The target is a SpoVG family protein from an Elusimicrobiota bacterium.

Target sequence: MERQKDMLGLETKVRVLREPMAFGSAHLLGFAELVIGGAFVIRDIRILKVGKDGGEAVFVAFPSRRWNGKGEEKKFYDVAFPITAESYRLATASILKAFEEAGAKA

Starting binder sequence: QPSAAYREILAFFRESLRRSGDFPGIRRRAVDHAERVIRRLGLEPLSMSGNVIIWRDRRGRQHLFNFSQALDEQ

Folding the sequences together gives this model.
Amino acid sequence: MERQKDMLGLETKVRVLREPMAFGSAHLLGFAELVIGGAFVIRDIRILKVGKDGGEAVFVAFPSRRWNGKGEEKKFYDVAFPITAESYRLATASILKAFEEAGAKA
Amino acid sequence: QPSAAYREILAFFRESLRRSGDFPGIRRRAVDHAERVIRRLGLEPLSMSGNVIIWRDRRGRQHLFNFSQALDEQ
């Protein structure tokens, strides 16, 4: 971690579930927390797996709410997430790396 | 081999990002655009969020567009 240029101080913590849990059309593999500047935390970040053409995909889902369009769409919007493309990319990569490392220790 | 829907969603996202630095706004607009593309092509949206868009094609196969992954492909 490079302290000289780290204005935000992002830290990730991952918990890998012993067994994947069904979660709608996906499977929940684990949870993550994102600590910001040693002062704020985003919890309930989910690590999910879905089947797709040609295999499976694993992705990070920040806390979100279902769009309240009254019984219609499977649309969600994030309520707590990194708001720049760079920070979003770095946070998701860090979470997935920590997830992979935690799974390898098991 | 990317689908027509994937290519349209990716193209919109890339162009929007090139033109604007408003990442939260781009994601929201990209989700709305993706919904329009998926429905126009007669496909079924399964989940559409600021992280990932998932849909099903006419053969029942699932497809995914991941915003984080698309950023890395640049």

All structures and binding outcomes here are computed predictions, and none has been measured in an experiment.

The first candidate carries F23→I/H63→A. In the starting binder, F23 on helix 2 rests against target I83, T84, A85 and Y88, while H63 only grazes target D53. The pair is predicted to impair binding severely, and the model cannot place the binder with confidence. Isoleucine may be too short to replace the ring, though a cost from H63→A cannot be excluded.

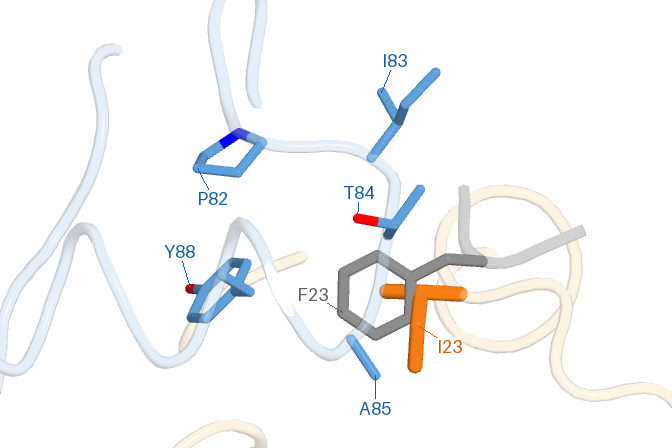
F23→I beside target I83, A85 and Y88, with the old side chain gray, the new one orange and the target residues blue. Only one of the repeated predictions is pictured each time, with dashes for its possible hydrogen bonds; the text goes by what most predictions agree on, which may be fewer bonds.

P24→F/R27→M alters two residues of helix 2. Binder P24 touches target F81 and I83, and binder R27 forms a salt bridge with target D78 while leaning on F81 and Y88. This candidate is far less likely to bind, by the model. No reliable pose emerges, plausibly because a charge pair is removed just as a bulky ring replaces the compact proline.

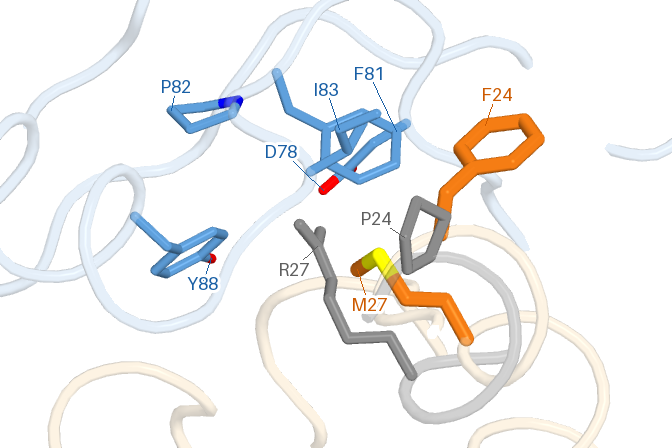
P24→F/R27→M near target D78, F81, I83 and Y88.

In R14→L/S68→D, binder R14 has no lasting target contact, whereas S68 on helix 3 touches target Y88 and hydrogen-bonds to T92. The change is computed to be highly unfavorable and leaves the binder's placement uncertain. Burying a carboxylate beside the target's tyrosine is a likely cost.

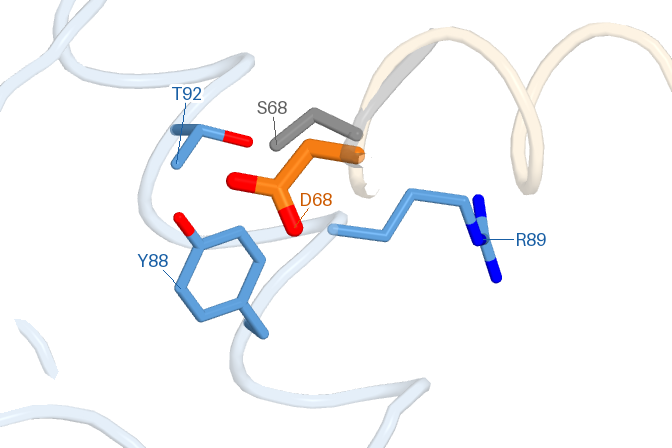
S68→D, overlaid on the incumbent's pose, with target Y88, R89 and T92.

F23→Q/S68→A replaces the binder's ring at target I83, T84, A85 and Y88 and its hydroxyl at target T92. It is predicted to diminish binding. Binder Q23 only brushes target I83 and T84, and A68 meets target Y88 and R89. Binder D22 gains contacts with target T84 and A85, but the salt bridges from binder R27 and D32 disappear, suggesting that helix 2 sits differently without the ring.

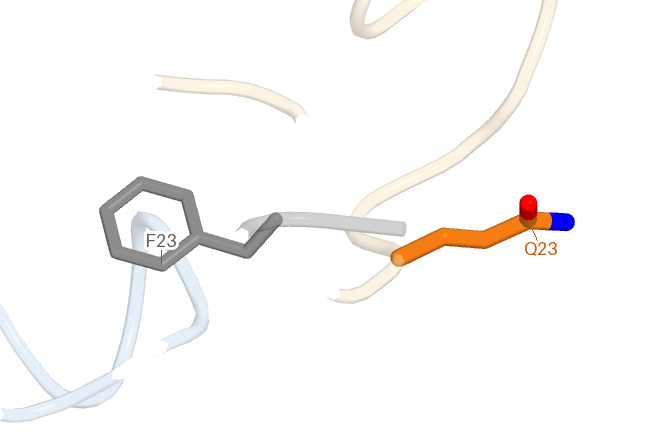
F23→Q, with the old binder overlaid on the new pose.

P24→S/R61→N changes the binder's proline against target F81 and I83 and its strand 3 arginine against target D53. The pair is predicted to be very harmful. With no dependable pose, contacts cannot explain the result, although serine would offer less nonpolar surface and less backbone rigidity than proline.

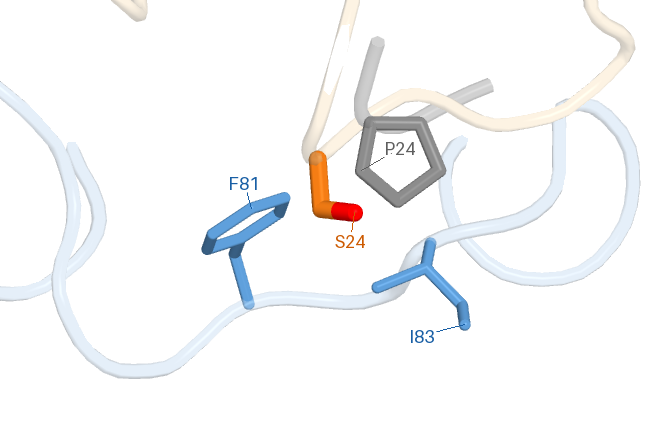
P24→S beside target F81 and I83.

M48→L/L64→M swaps two hydrophobic residues on the binder's strands. M48 makes backbone hydrogen bonds with target K74 and F76 and lies against K75, while L64 touches target A57 and F59. The swap is predicted to improve binding and becomes the incumbent. Binder L48 keeps the same contacts, and M64 additionally reaches target V50. Binder S49 and F67 gain contacts, while N51 changes hydrogen-bond partners. The longer, flexible methionine may cover the target's hydrophobic strand surface more fully, but neither substitution is tested alone.

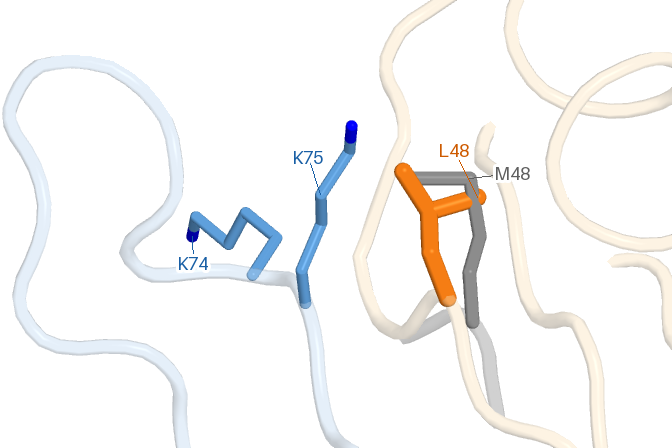
M48→L beside target K74 and K75.

Next comes N51→E/S68→A. In the incumbent, loop residue N51 touches target A61 and F62 and hydrogen-bonds to D78 and the F62 backbone, while binder S68 lies against target Y88 and T92. The pair is computed to be favorable and is carried forward. Binder A68 retains both neighbors. E51 keeps target A61 but loses the hydrogen bonds and sits near the like charge of target D78. These contacts do not explain the gain; perhaps alanine's preference for helices outweighs the repulsion.

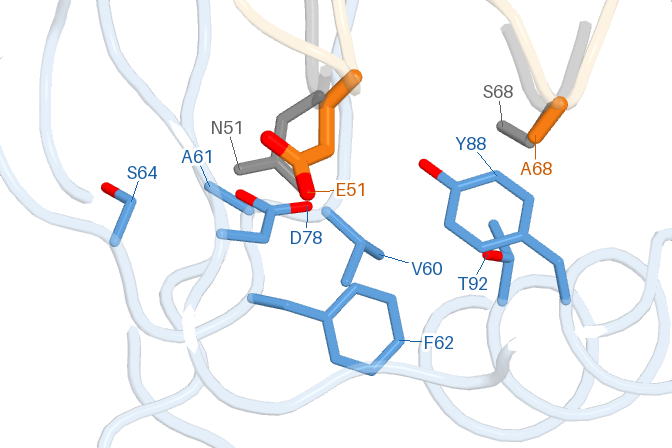
N51→E/S68→A among target A61, F62, D78, Y88 and T92.

L46→E/Q62→E adds two negative charges to the binder. L46 has only glancing contact with target S25 and K74, while Q62 hydrogen-bonds to the backbone of target G51 and pairs its own backbone with that of D53. Predicted binding is sharply diminished, and the model settles on no trustworthy pose. Glutamate lacks glutamine's side-chain hydrogen-bond donor and may also be repelled by target D53.

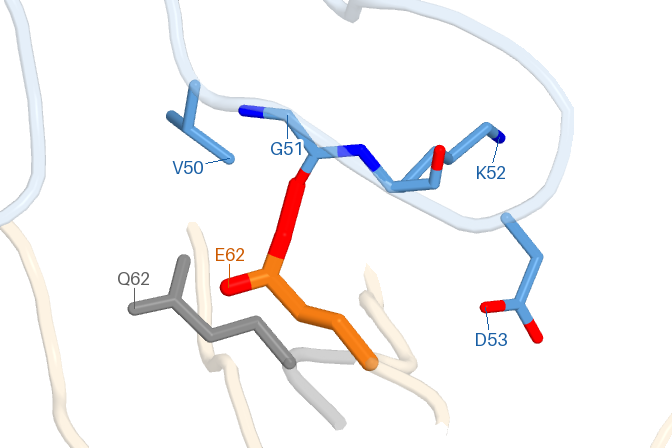
Q62→E beside target V50, G51, K52 and D53.

F23→M/P45→Y changes the binder's phenylalanine at target I83, T84, A85 and Y88, along with a strand 1 proline whose backbone hydrogen-bonds to target K74. The model finds this candidate much less likely to bind and cannot dock it convincingly. Methionine is hydrophobic but may be a poor substitute for a flat ring, and losing the proline could also unsettle the strand.

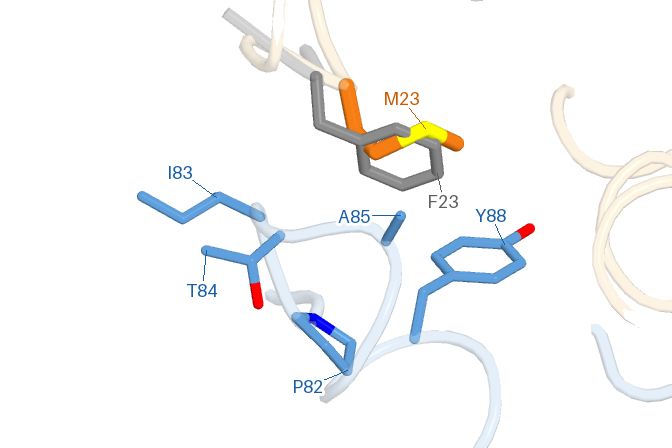
F23→M near target I83, T84, A85 and Y88.

E51→N/Q62→I replaces the binder's glutamate beside target A61 and D78 and its glutamine bonded to target G51 and D53. It is predicted to boost binding and takes over as the incumbent, with L48, M64 and A68 retained. The restored N51 hydrogen-bonds to target D78 and Y88. Binder I62 keeps the backbone pairing with target D53 and lies against G51 and K52, while binder I54 gains target F59. Relief of charge repulsion and isoleucine's preference for strands could both contribute.

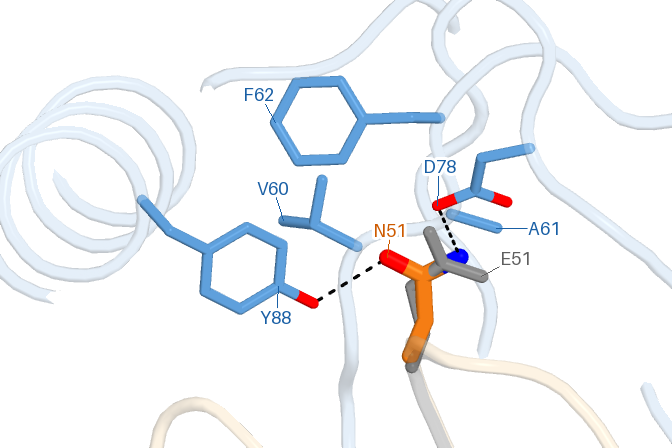
E51→N among target A61, F62, D78 and Y88.

In N51→S/F67→W, binder N51 starts out touching target A61 and bonded to D78 and Y88, while F67 only skims target Y88. The outcome is computed to be strongly unfavorable. Binder S51 trades those hydrogen bonds for one to the backbone of target F62, and the tryptophan finds no steady partner. Serine is probably too short to bridge the two target side chains.

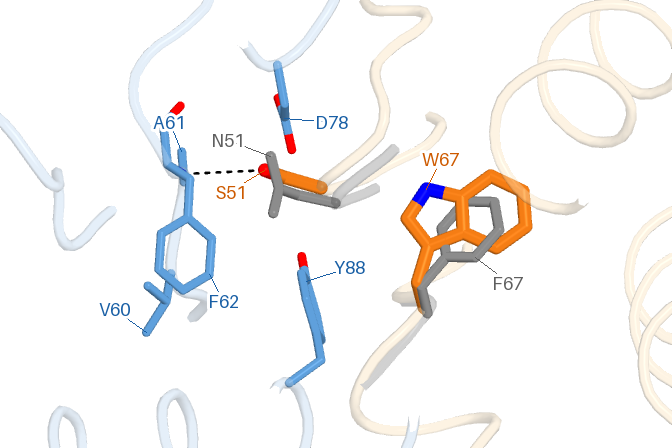
N51→S/F67→W with target A61, F62, D78 and Y88.

P24→S/L48→M changes the binder's proline at target F81 and I83 and reverts its leucine alongside target K74, K75 and F76. It is predicted to impair binding greatly. Binder M48 preserves the leucine's contacts. S24 gains a backbone hydrogen bond with target I83 but loses F81, and neighboring binder F23 loses target I83. The pattern points toward the proline's removal, without isolating it.

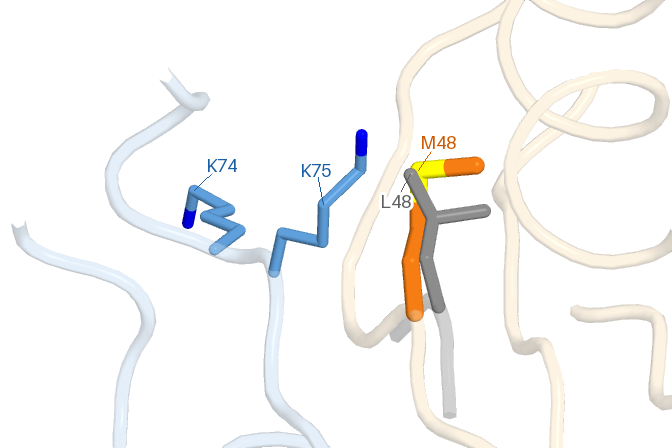
L48→M beside target K74 and K75.

P24→N/A68→I replaces the same proline, at target F81 and I83, together with the binder's alanine against target Y88 and T92. This pair is predicted to be highly harmful. Binder N24 keeps the proline's neighbors, but I68 exchanges target T92 for R89. Binder F23 loses target I83, and N51 loses target A61 and D78. The branched isoleucine may push helix 3 out of position and disturb nearby contacts.

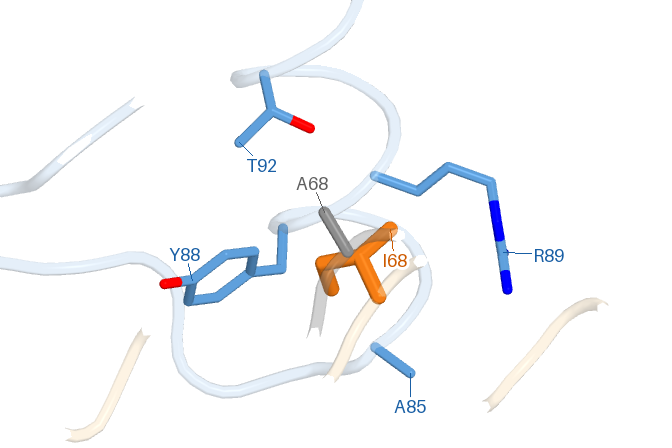
A68→I near target A85, Y88, R89 and T92.

R61→K/M64→S acts on binder strand 3, where R61 leans on target D53 and M64 covers target A57 and F59. The candidate is less likely to bind, by the model. Binder K61 scarcely reaches target D53, S64 has no stable contact, and I54 loses target F59. A small polar residue at position 64 probably leaves the hydrophobic patch underfilled.

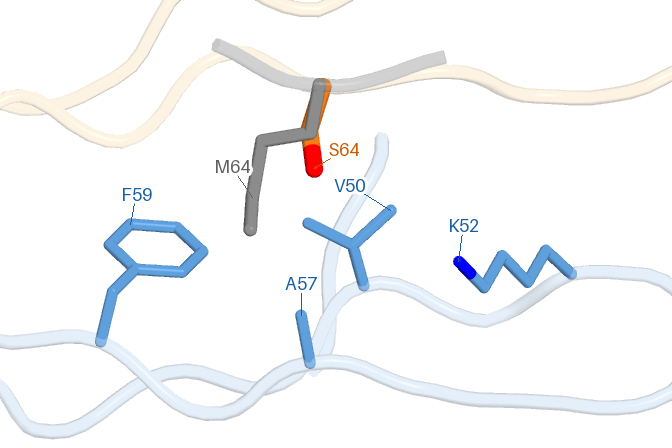
M64→S with target V50, K52, A57 and F59.

V52→I/I62→Y enlarges two binder strand residues. V52 touches target F59, and I62 lies along target G51 and K52 with its backbone bonded to D53. Predicted binding is greatly diminished. Binder I52 still meets target F59, but Y62 makes only faint contacts and loses the backbone pairing. The tyrosine may be too bulky to let the two chains approach closely.

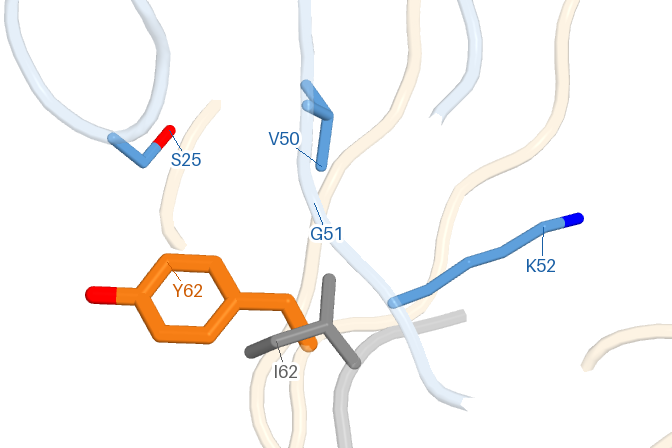
I62→Y near target S25, V50, G51 and K52.

V52→I/A68→I changes the binder's valine on target F59 and its alanine on target Y88 and T92. It is computed to be very unfavorable. Binder I52 again keeps its partner, while I68 now meets target F81, T84 and Y88. Hydrogen bonds from binder N51 to target Y88 and from binder I62 to target D53 vanish. Extra bulk at 68 may shift the binder, though V52→I could share the cost.

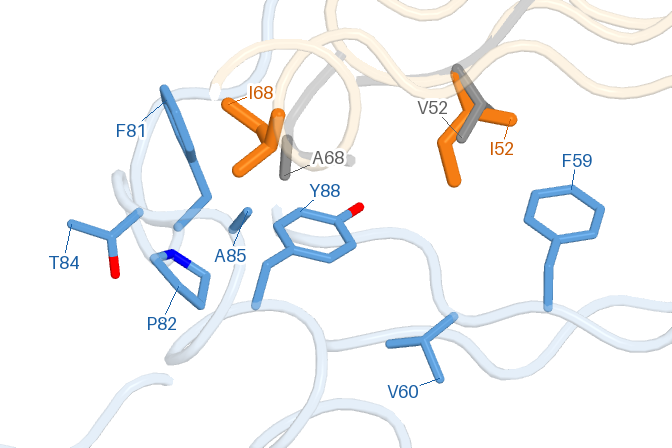
V52→I/A68→I near target F59, F81, T84 and Y88, with the old binder overlaid on the new pose.

F23→L/D72→E alters the binder's ring against target I83, T84, A85 and Y88 and its aspartate salt-bridged to target R89. The pair is predicted to impair binding severely, and no credible pose results. Hydrophobicity and charge are both conserved, so shape or reach probably matters at one or both sites.

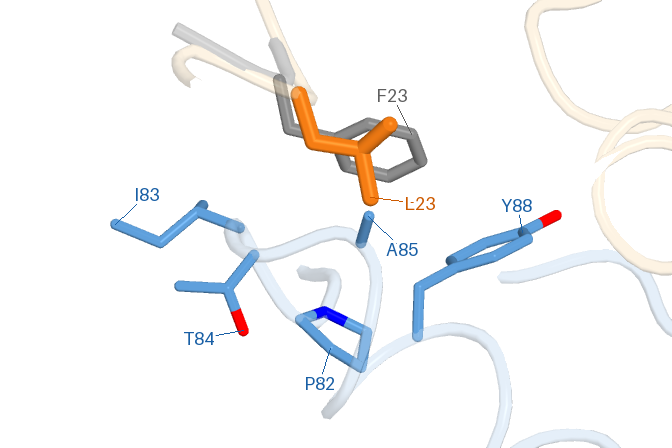
F23→L, overlaid on the incumbent's pose, with target I83, T84, A85 and Y88.

S47→I/F67→R changes two binder residues with marginal contacts, S47 near target K74 and F76 and F67 near target Y88. It is predicted to be harmful. The pose shifts: binder I47 reaches target V50 and F59, and R67 lies on target F81 and I83, bonding to the latter's backbone. Binder F23 loses target I83, T84 and A85, and the new contacts apparently do not compensate.

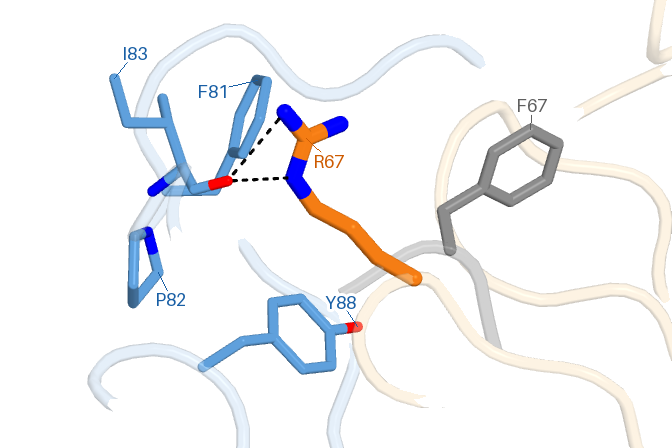
F67→R near target F81, I83 and Y88, with the old binder overlaid on the new pose.

D32→W/I62→N replaces the binder's aspartate salt-bridged to target K75 and its isoleucine alongside target G51, K52 and D53. The change is computed to be unfavorable. Binder W32 finds no lasting partner, whereas N62 keeps target K52 and the D53 pairing and hydrogen-bonds to the G51 backbone. The lost salt bridge is a plausible cause, as is asparagine's weaker preference for strands.

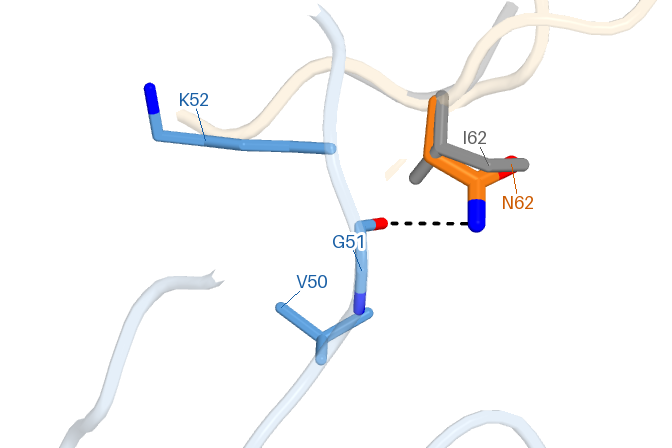
I62→N beside target V50, G51 and K52.

The best design overall is the incumbent, which differs from the start by M48→L/Q62→I/L64→M/S68→A. It is far more likely to bind than the start, by the model, and its interface is predicted with confidence.

Final binder sequence: QPSAAYREILAFFRESLRRSGDFPGIRRRAVDHAERVIRRLGLEPLSLSGNVIIWRDRRGRIHMFNFAQALDEQ

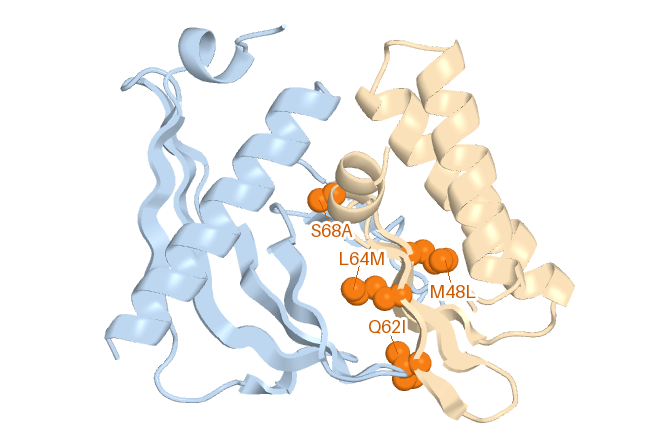
The final complex, with the target pale blue, the binder pale orange and the side chains that differ from the start as orange spheres.

The predictions favor a binder that covers two hydrophobic areas of this target and pairs with its backbone, though preferences at single positions are inferred from paired substitutions. Around target F81, I83, A85 and Y88, they favor phenylalanine at binder position 23 and proline at 24, with a small residue such as alanine at 68 against target Y88 and T92. Over target V50, A57 and F59, they favor the medium-sized nonpolar side chains of binder V52, I54 and M64. Backbone pairing comes from binder L48, with target K74 and F76, and from binder I62, with target D53.

Among polar contacts, the best modelled arrangement has binder N51 bonded to target D78 and Y88, plus salt bridges from binder R27 to target D78, binder D32 and E35 to target K75, and binder D72 to target R89. The predictions argue against replacing binder F23 or P24, even with other hydrophobic residues. They also disfavor bulk or negative charge at 68, a large ring or an acid at 62, and serine at 51 or 64.